# Reading a nanobody interface with a sigma factor

The target is a Sigma-70 family RNA polymerase sigma factor from Actinomycetes, possibly a single domain of the protein. The binder is a nanobody of 119 residues. Every structure and outcome here comes from a prediction model's assessment of the interface, with no laboratory measurement behind it.

Target sequence: MNRQPADFGTFYLQSRDGCLRAVYGTVGNLSLAEELVAEGFARAFASWRKVSVHPAPGAWVVRTALNLHISWWRRRRHETAWDQRFDRLDQAPAEPPLDAHVLAAVKALPLRQREVIALRVFMDLDTQDTAQALGIAPGTVKAHLSRAMATLRNELAARLIEEESR

Starting design: QVQLVESGGGLVQPGGSLRLSCAASGFFFRLYSIYWVRQAPGKGPEWLSHMFVLIGSTKYTDSVKGRFTISRDNAKNTLYLQMNSLKPDDTAVYYCVARMPAFPWREYWGQGTQVTVSS

In silico complex, binder last:
């Protein structure tokens, strides 16, 4: 399967938001996610010949950024707290404050489930492209997603009930 | 490609009922909040109601509470807005809007469906 953007610039513009959502949904800090994604795209540019023929080039960027996160975490010895200044005030009516809970719940998932969430949900890849990017069967993607959703549903439902009781 | 497609609008007499649909594709529906938003001529957008799809929790603005009900069909990736006791003031273009919690800078909008309430 040969799904190539016309050039790197086009790829960047089409992919940046999805990659940022996927990395931010995993690391929980927007400034860190922007740094990791920028480095992931810089590495994709340096290897553009290889990345441009990848079946899911955006997934390649996301995995690269997340691998950098592990390396950078070891050197810095700290993970920055979730950055509240990027919570937008209010183009929509207030809903329960689920955004921090959603990120925390995703962060607590096993690594393979987090990877599936990042690609399937935050980056909007379909099951087949996610499976190819992760090197696993499509049925395994579905199983990881199903388990992740059950865990998230239980965790978030409990928190919603607590907030309504106050 | 992300798509939200509204349908079910039309002309209805005051006191009538209508059911709008919002069919979603190209994204994982279950972790989104889906809003119903309407815009009447000469007014700004009014955010009527929403559902966080994973849990099924809902919230409504006072102007439609008791008259409008959100429901879902997860197998079809579709939300519905059941509108009862319609009034001429409900005349507007109705949009569904998808927003993931935590990502407030990104929304997906449908193209809208016209609802007209008149004799």
């Amino acid at each position: 399967m040969n799904r190539q953007p016309a050039d790197f610039g086009t790829f960047y513009l089409q992919s940046r938001d999805g990659c940022l959502r996927a990395v931010y949904g995993t690391v929980g800090n927007l400034s860190l996610a922007e740094e990791l994604v920028a480095e992931g795209f810089a590495r994709a540019f340096a290897s553009w010949r290889k990345v441009s023929v990848h079946p899911a080039p955006g997934a390649w960027v996301v995995r690269t950024a997340l691998n950098l996160h592990i390396s950078w975490w070891r050197r810095r010895r700290h993970e920055t707290a979730w950055d509240q200044r990027f919570d937008r005030l209010d183009q929509a009516p207030a809903e329960p404050p689920l955004d921090a809970h959603v990120l925390a719940a995703v962060k607590a998932l096993p690594l393979r489930q987090r990877e599936v969430i990042a690609l399937r949900v935050f980056m909007d890849l379909d099951t087949q492209d996610t499976a190819q990017a992760l090197g696993i069967a499509p049925g395994t993607v579905k199983a990881h997603l199903s388990r992740a959703m059950a865990t998230l549903r239980n965790e978030l439902a409990a928190r919603l009930i607590e907030e309504e009781s106050r | 490609q992300v798509q939200l497609v509204e349908s079910g609008g039309g002309l209805v007499q005051p006191g009538g009922s209508l059911r709008l649909s919002c069919a979603a594709s190209g994204f994982f529906f279950r972790l989104y909040s889906i809003y119903w938003v309407r815009q009447a001529p000469g007014k700004g957008p009014e955010w009527l109601s929403h559902m966080f799809v994973l849990i099924g929790s809902t919230k409504y603005t006072d102007s439609v509470k008791g008259r409008f009900t959100i429901s879902r069909d997860n197998a079809k990736n579709t939300l519905y807005l059941q509108m009862n006791s319609l009034k001429p003031d409900d005349t507007a273009v109705y949009y569904c809007v998808a927003r993931m919690p935590a990502f407030p800078w990104r929304e997906y909008w449908g193209q809208g469906t016209q609802v007209t309430v008149s004799s």

Residues are numbered sequentially along each chain, without an antibody numbering scheme.

In the starting model, CDR1 residues F28 and L31 rest against target V121 and M149. CDR2 lays F52, L54 and I55 along the target helix bearing L152, L156 and L160. CDR3 reaches target R21, Y24 and F122 through F103, while framework W47 covers the target loop from Q91 to P93.

A script chooses the substitutions. Each round is compared with the parent, meaning the best design so far.

## Round 1: R30E and E107D

Binder R30 sits in CDR1 close to the like charge of target R153, and E107 in CDR3 grazes target Q91. With both substitutions, the modelled interaction gets stronger, and the variant becomes the parent.

E30 forms a salt bridge with target R153, while D107 has no steady contact and binder Y35 loses its hydrogen bond to target E95. Turning repulsion into attraction is the likeliest explanation, although neither substitution is tested alone.

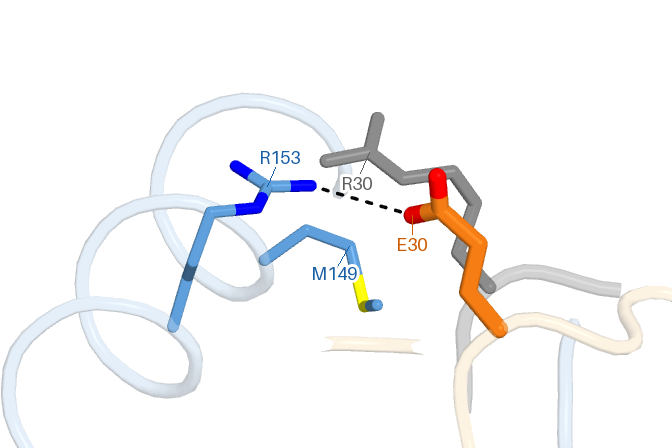
R30E beside target M149 and R153, with the old side chain gray, the new one orange and target residues blue. Here and below, any dashes link polar atoms that lie close in one sampled model; only those that persist from model to model count as bonds in the text.

## Round 2: F28G and F52W

Binder F28 lies against target V121, L145 and M149, and F52 against target L98 and L156. The variant underperforms in silico and is set aside.

G28 only brushes target V121, whereas W52 keeps its partners and adds target V102. Binder F27 moves onto target L145, but H50 loses a hydrogen bond to target E95. Stripping a ring from a hydrophobic patch probably costs more than the new contacts repay.

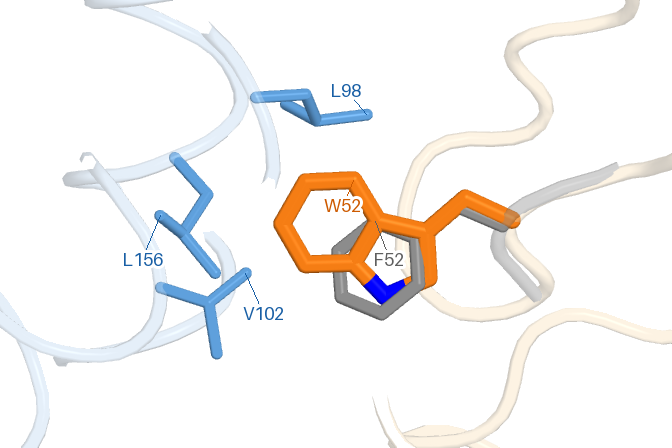
F52W with target L98, V102 and L156.

## Round 3: F52N and L54F

Both positions are in CDR2, where F52 covers target L98 and L156, and L54 meets target L152 and R153. The predicted effect is strongly negative.

The model cannot place this variant reliably, so there are no new contacts to read. Polar asparagine may suit the leucines poorly, and phenylalanine may crowd the helix.

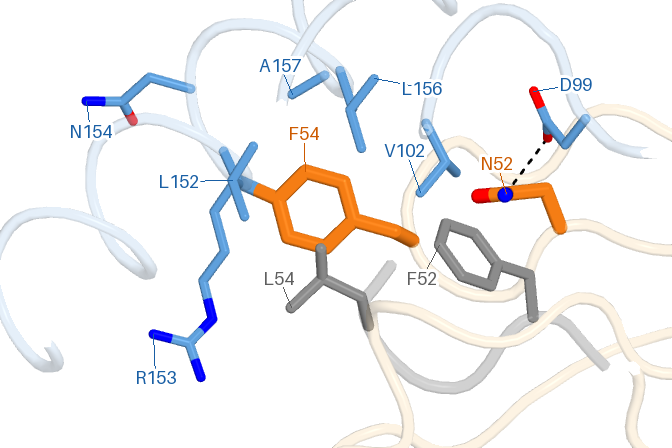
L54F and F52N among target residues including L152, R153 and L156.

## Round 4: L54Q and Y108W

Binder L54 rests on target L152 and R153, while Y108 in CDR3 has only glancing contact with target R21 and D124. The modelled interaction gets much weaker.

No dependable binding geometry emerges. Both replacements of L54 accompany large losses, which hints that leucine's shape and nonpolar character matter, but each comes with another change.

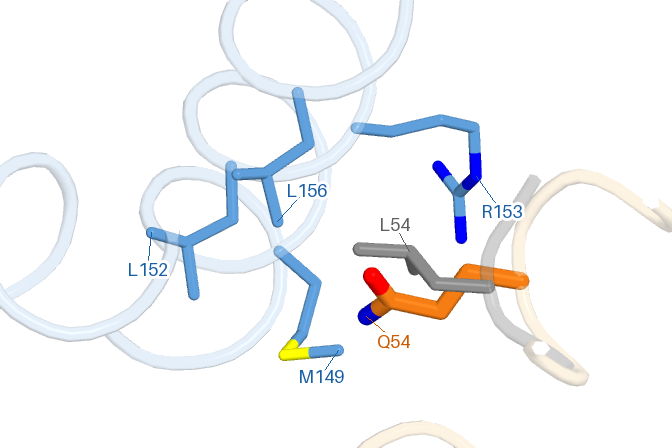
L54Q, laid onto the parent's pose, with target M149, L152, R153 and L156.

## Round 5: Y35L and P104T

Binder Y35 contacts target A92, and P104 in CDR3 leans on target F86. This pair underperforms in silico, and its placement is uncertain.

Leucine may not reach as far as tyrosine, and threonine may loosen a loop that proline held in shape.

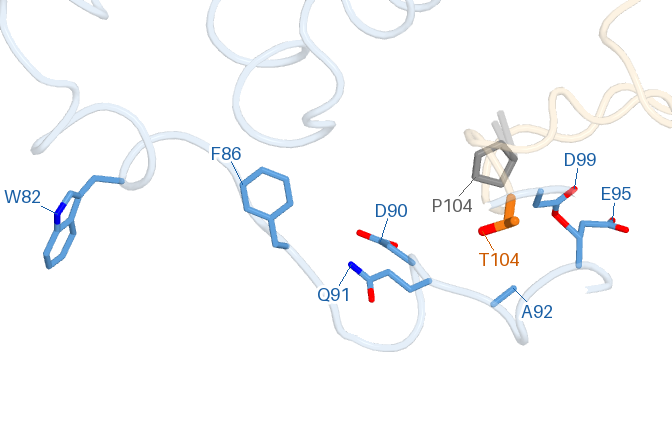
P104T with nearby target residues including F86 and D99.

## Round 6: Y35T, F52H and F103S

The old rings span all the CDRs: Y35 touches target A92, F52 touches target L98 and L156, and F103 nestles among target R21, Y24, G25 and F122. The predicted effect is negative and large.

The model finds no convincing arrangement. Smaller or more polar side chains presumably give up too much buried hydrophobic surface, though the loss cannot be divided among them.

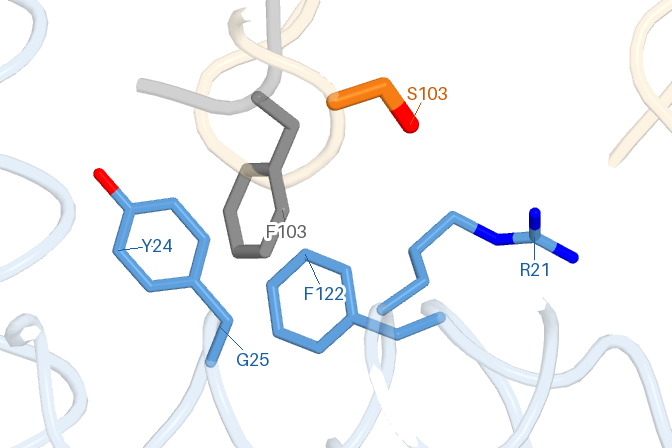
F103S with target R21, Y24, G25 and F122.

## Round 7: F52M and I55G

Binder F52 sits on target L98 and L156, beside I55, which covers target L156, A157 and L160. The variant underperforms badly in silico.

Its position on the target is unresolved. Methionine is hydrophobic but more flexible than a ring, and glycine has no side chain, so CDR2 may lose its fit to the helix.

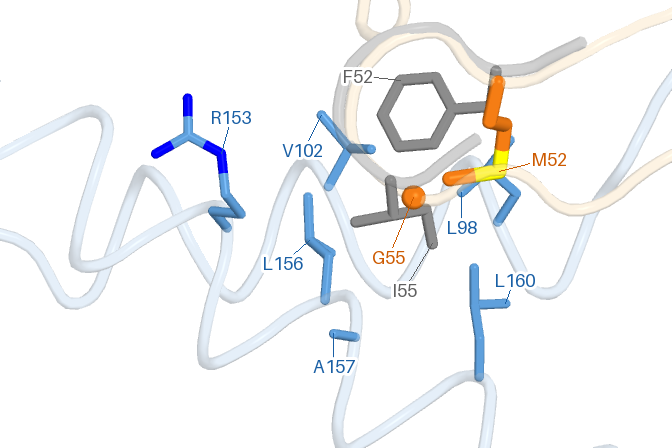
F52M and I55G, laid onto the parent's pose, near target L98, L156, A157 and L160.

## Round 8: K59V, R99I and P101A

Binder K59 in CDR2 forms a salt bridge with target E95. In CDR3, R99 lies against target A92, and P101 against target L98 and V102. The modelled interaction gets weaker.

No trustworthy pose results. Valine cannot preserve the salt bridge, and alanine restrains a loop less than proline does; either could contribute.

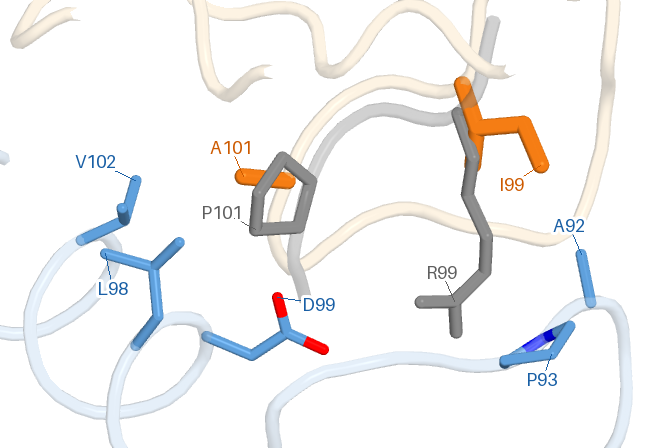
P101A and R99I near target A92, P93, L98 and V102.

## Round 9: R99W and Y108W

Binder R99 contacts target A92, while Y108 skims target R21 and D124. Here the predicted effect is sharply negative.

The model does not settle on a docking arrangement. Bulky tryptophans might distort the base of CDR3. Y108W also appeared in round 4, making it suspect without isolating it.

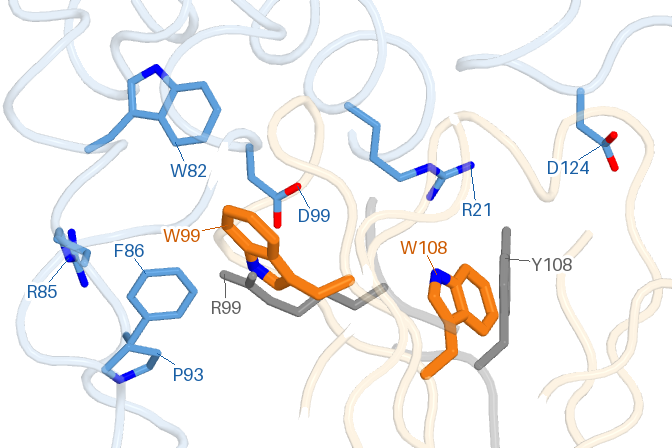
R99W and Y108W among target residues including R21, P93 and D124.

## Round 10: I55H and W105M

Binder I55 meets target L156, A157 and L160, while W105 in CDR3 spreads across target D17, L20, R21, Y24 and L30. The modelled interaction gets far weaker.

With the placement in doubt, the reasons are tentative. Histidine brings polarity to a nonpolar patch, and methionine lacks a broad aromatic face.

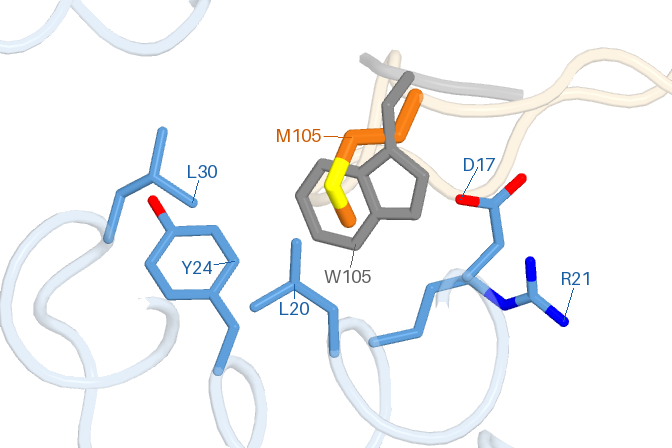
W105M with target D17, L20, R21, Y24 and L30.

## Round 11: R99S, P101L and A102P

In CDR3, R99 touches target A92, and P101 touches target L98 and V102. Binder A102 sits against target D99 and L103, with a backbone hydrogen bond to that aspartate. The variant underperforms in silico.

No reliable pose is found. Proline has no backbone NH to donate, and moving it along the loop probably changes the turn.

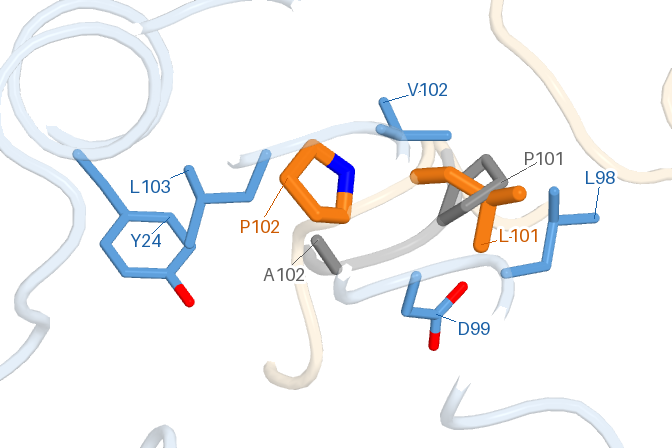
A102P and P101L near target L98, D99, V102 and L103.

## Round 12: I55V and S57R

In CDR2, I55 covers target L156, A157 and L160, and S57 just reaches target L160. The predicted effect is positive, and both substitutions pass into the new parent.

V55 retains target L156 and A157. R57 lies along target L160 and forms a salt bridge with target E95. Arginine's long chain plausibly covers what valine leaves exposed, while its tip adds a favorable charge pair.

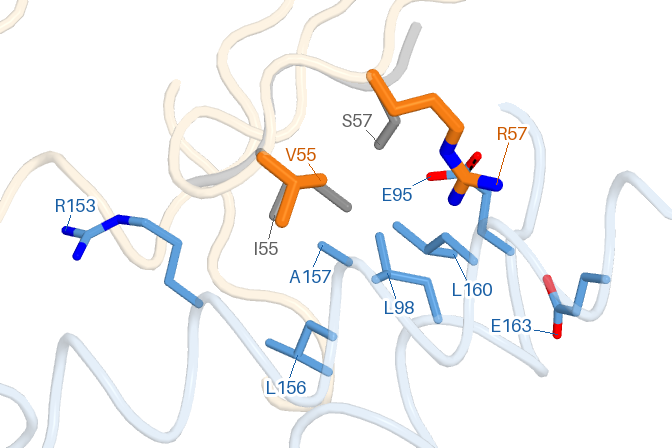
I55V and S57R near target E95, L156, A157 and L160.

## Round 13: F28Y, P104Y and W105F

Binder F28 rests on target V121, L145 and M149. In this parent, P104 touches target F86, and W105 touches target R21, Y24 and F86. The variant outperforms the parent by a wide margin in silico and replaces it.

Y28 keeps the same partners. Y104 lies against target R85 and hydrogen-bonds to target D99, while F105 fits against target D17, L20, R21 and L30. Binder F103 gains contact with target V102 and a backbone hydrogen bond to target R21. Binder R99 bonds to the backbone of target P93, and R106 no longer sits near the like charge of target R21.

CDR3 appears to seat better as a whole, though no single substitution can be credited. Proline is evidently dispensable at position 104, so the loss in round 5 may instead reflect threonine or Y35L.

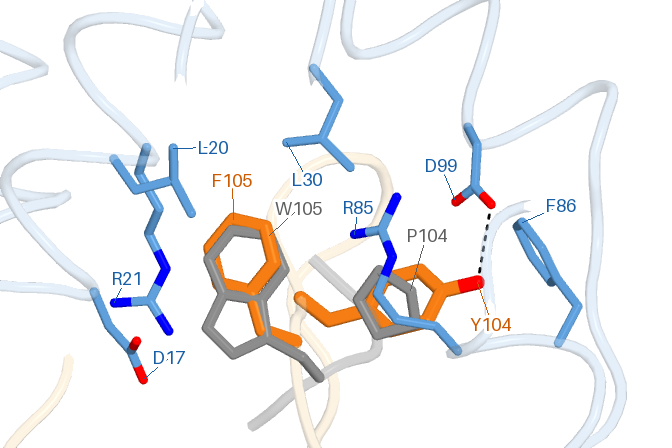
W105F and P104Y near target D17, L20, R21, L30, R85 and D99.

## Round 14: P101A and A102G

Binder P101 contacts target L98 and V102. Binder A102 contacts target D99, V102 and L103, and its backbone hydrogen-bonds to the aspartate. The modelled interaction gets much weaker.

A101 keeps only target V102, and G102 only the hydrogen bond. Neighboring F103 loses target V102 and V106, along with its bond to target R21. The original pair probably both fills space and positions that ring.

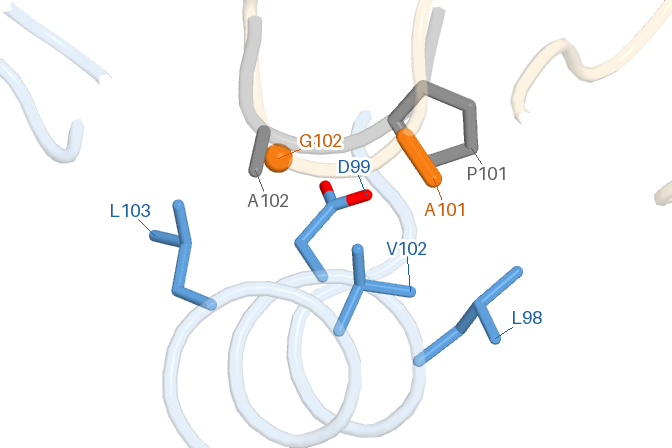
A102G and P101A with target L98, D99, V102 and L103.

## Round 15: A102G and R106L

Binder A102 is tucked against target D99, V102 and L103, whereas R106 has no steady partner in this parent. The predicted effect is negative.

L106 gains contacts with target D17, L20 and R21. However, G102 keeps only its hydrogen bond, and binder F103 again loses target V102 and its bond to target R21. The repeat suggests that alanine's methyl group helps seat the loop.

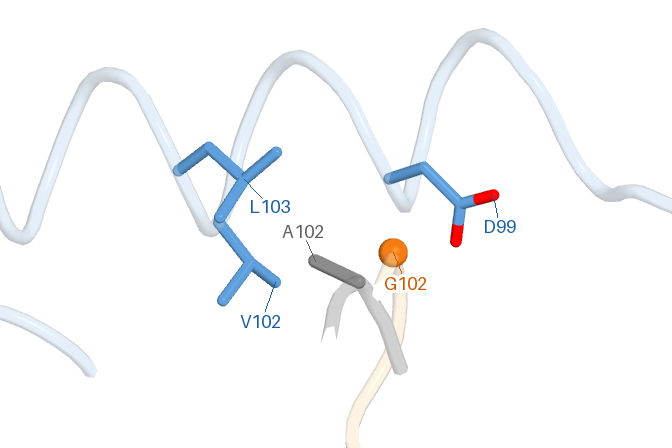
A102G with target D99, V102 and L103.

## Round 16: I34M, A102G and R106L

Binder I34 in CDR1 and R106 make no lasting target contact, while A102 touches target D99, V102 and L103. This combination underperforms heavily in silico.

Adding I34M to the previous pair leaves the pose uncertain. Contacts do not explain this, but position 34 typically faces a nanobody's core and may support its loops.

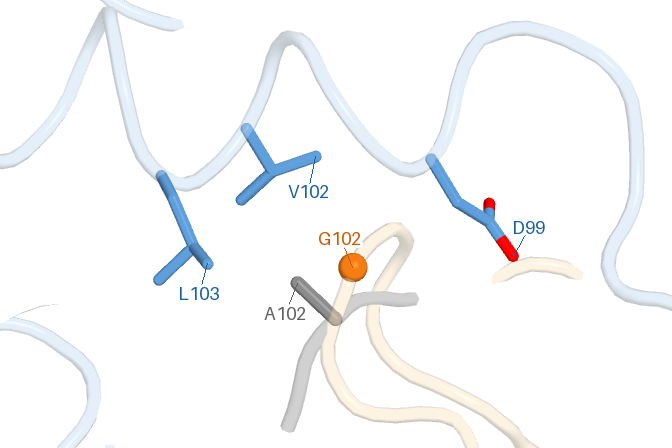
A102G beside target D99, V102 and L103.

## Round 17: V53A, A102G and R106L

Binder V53 in CDR2, like R106, has no steady target partner, and A102 sits against target D99, V102 and L103. The modelled interaction gets far weaker.

Unlike the round 15 variant, this one cannot be placed with confidence. V53 may brace its neighbors F52 and L54, though the contacts offer no direct explanation.

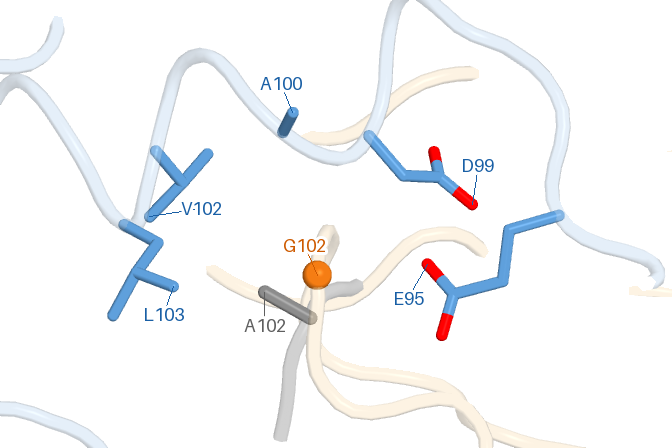
A102G near target residues including D99, V102 and L103.

## Round 18: I34M and R106L

Neither binder I34 nor R106 touches the target consistently. The predicted effect is strongly negative, and the parent stays.

The pose is unreliable even with A102 intact. Together with round 16, this casts suspicion on I34M, although it is never tested without R106L.

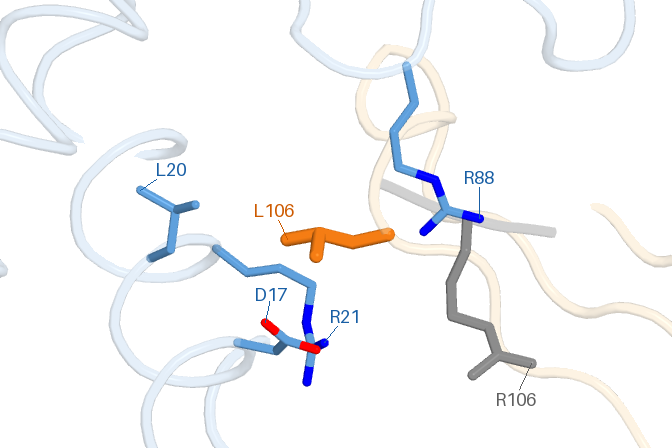
R106L with target D17, L20, R21 and R88.

## What the target wants from a binder

The best design comes from round 13 and carries F28Y, R30E, I55V, S57R, P104Y, W105F and E107D. It far outperforms the start in silico, with a moderately confident predicted interface.

Final design: QVQLVESGGGLVQPGGSLRLSCAASGFYFELYSIYWVRQAPGKGPEWLSHMFVLVGRTKYTDSVKGRFTISRDNAKNTLYLQMNSLKPDDTAVYYCVARMPAFYFRDYWGQGTQVTVSS

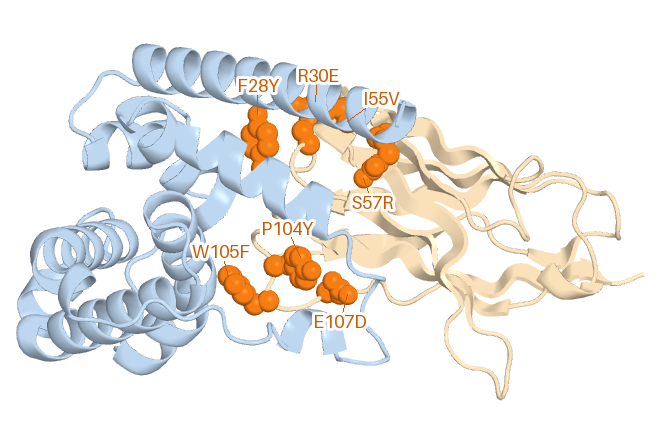
The final complex, with the target pale blue, the binder pale orange and side chains that differ from the start as orange spheres.

The predictions favor hydrophobic coverage of the target's helices. That means an aromatic ring at binder position 28 against target V121, L145 and M149, and F52, L54 and a branched nonpolar residue at 55 along target L152, L156 and A157. Around this surface they favor complementary charges, with binder E30 facing target R153, and binder R57 and K59 facing target E95. Binder Y35, W47 and R99 hold the target loop around A92.

In CDR3, the preferred arrangement keeps P101 and A102 against target L98, D99, V102 and L103, with binder F103 reaching target R21, Y24 and F122. Tyrosine at binder position 104 offers a hydrogen bond to target D99, and phenylalanine at 105 covers target L20 and L30.

The predictions argue against a positive charge beside target R153, glycine at binder positions 28, 55 or 102, polar replacements at 52, 54 or 103, and tryptophan at 99 or 108. They also favor leaving binder I34 and V53 alone, despite their lack of steady contacts. Because the substitutions were made in groups, these preferences are better supported as combinations than one position at a time.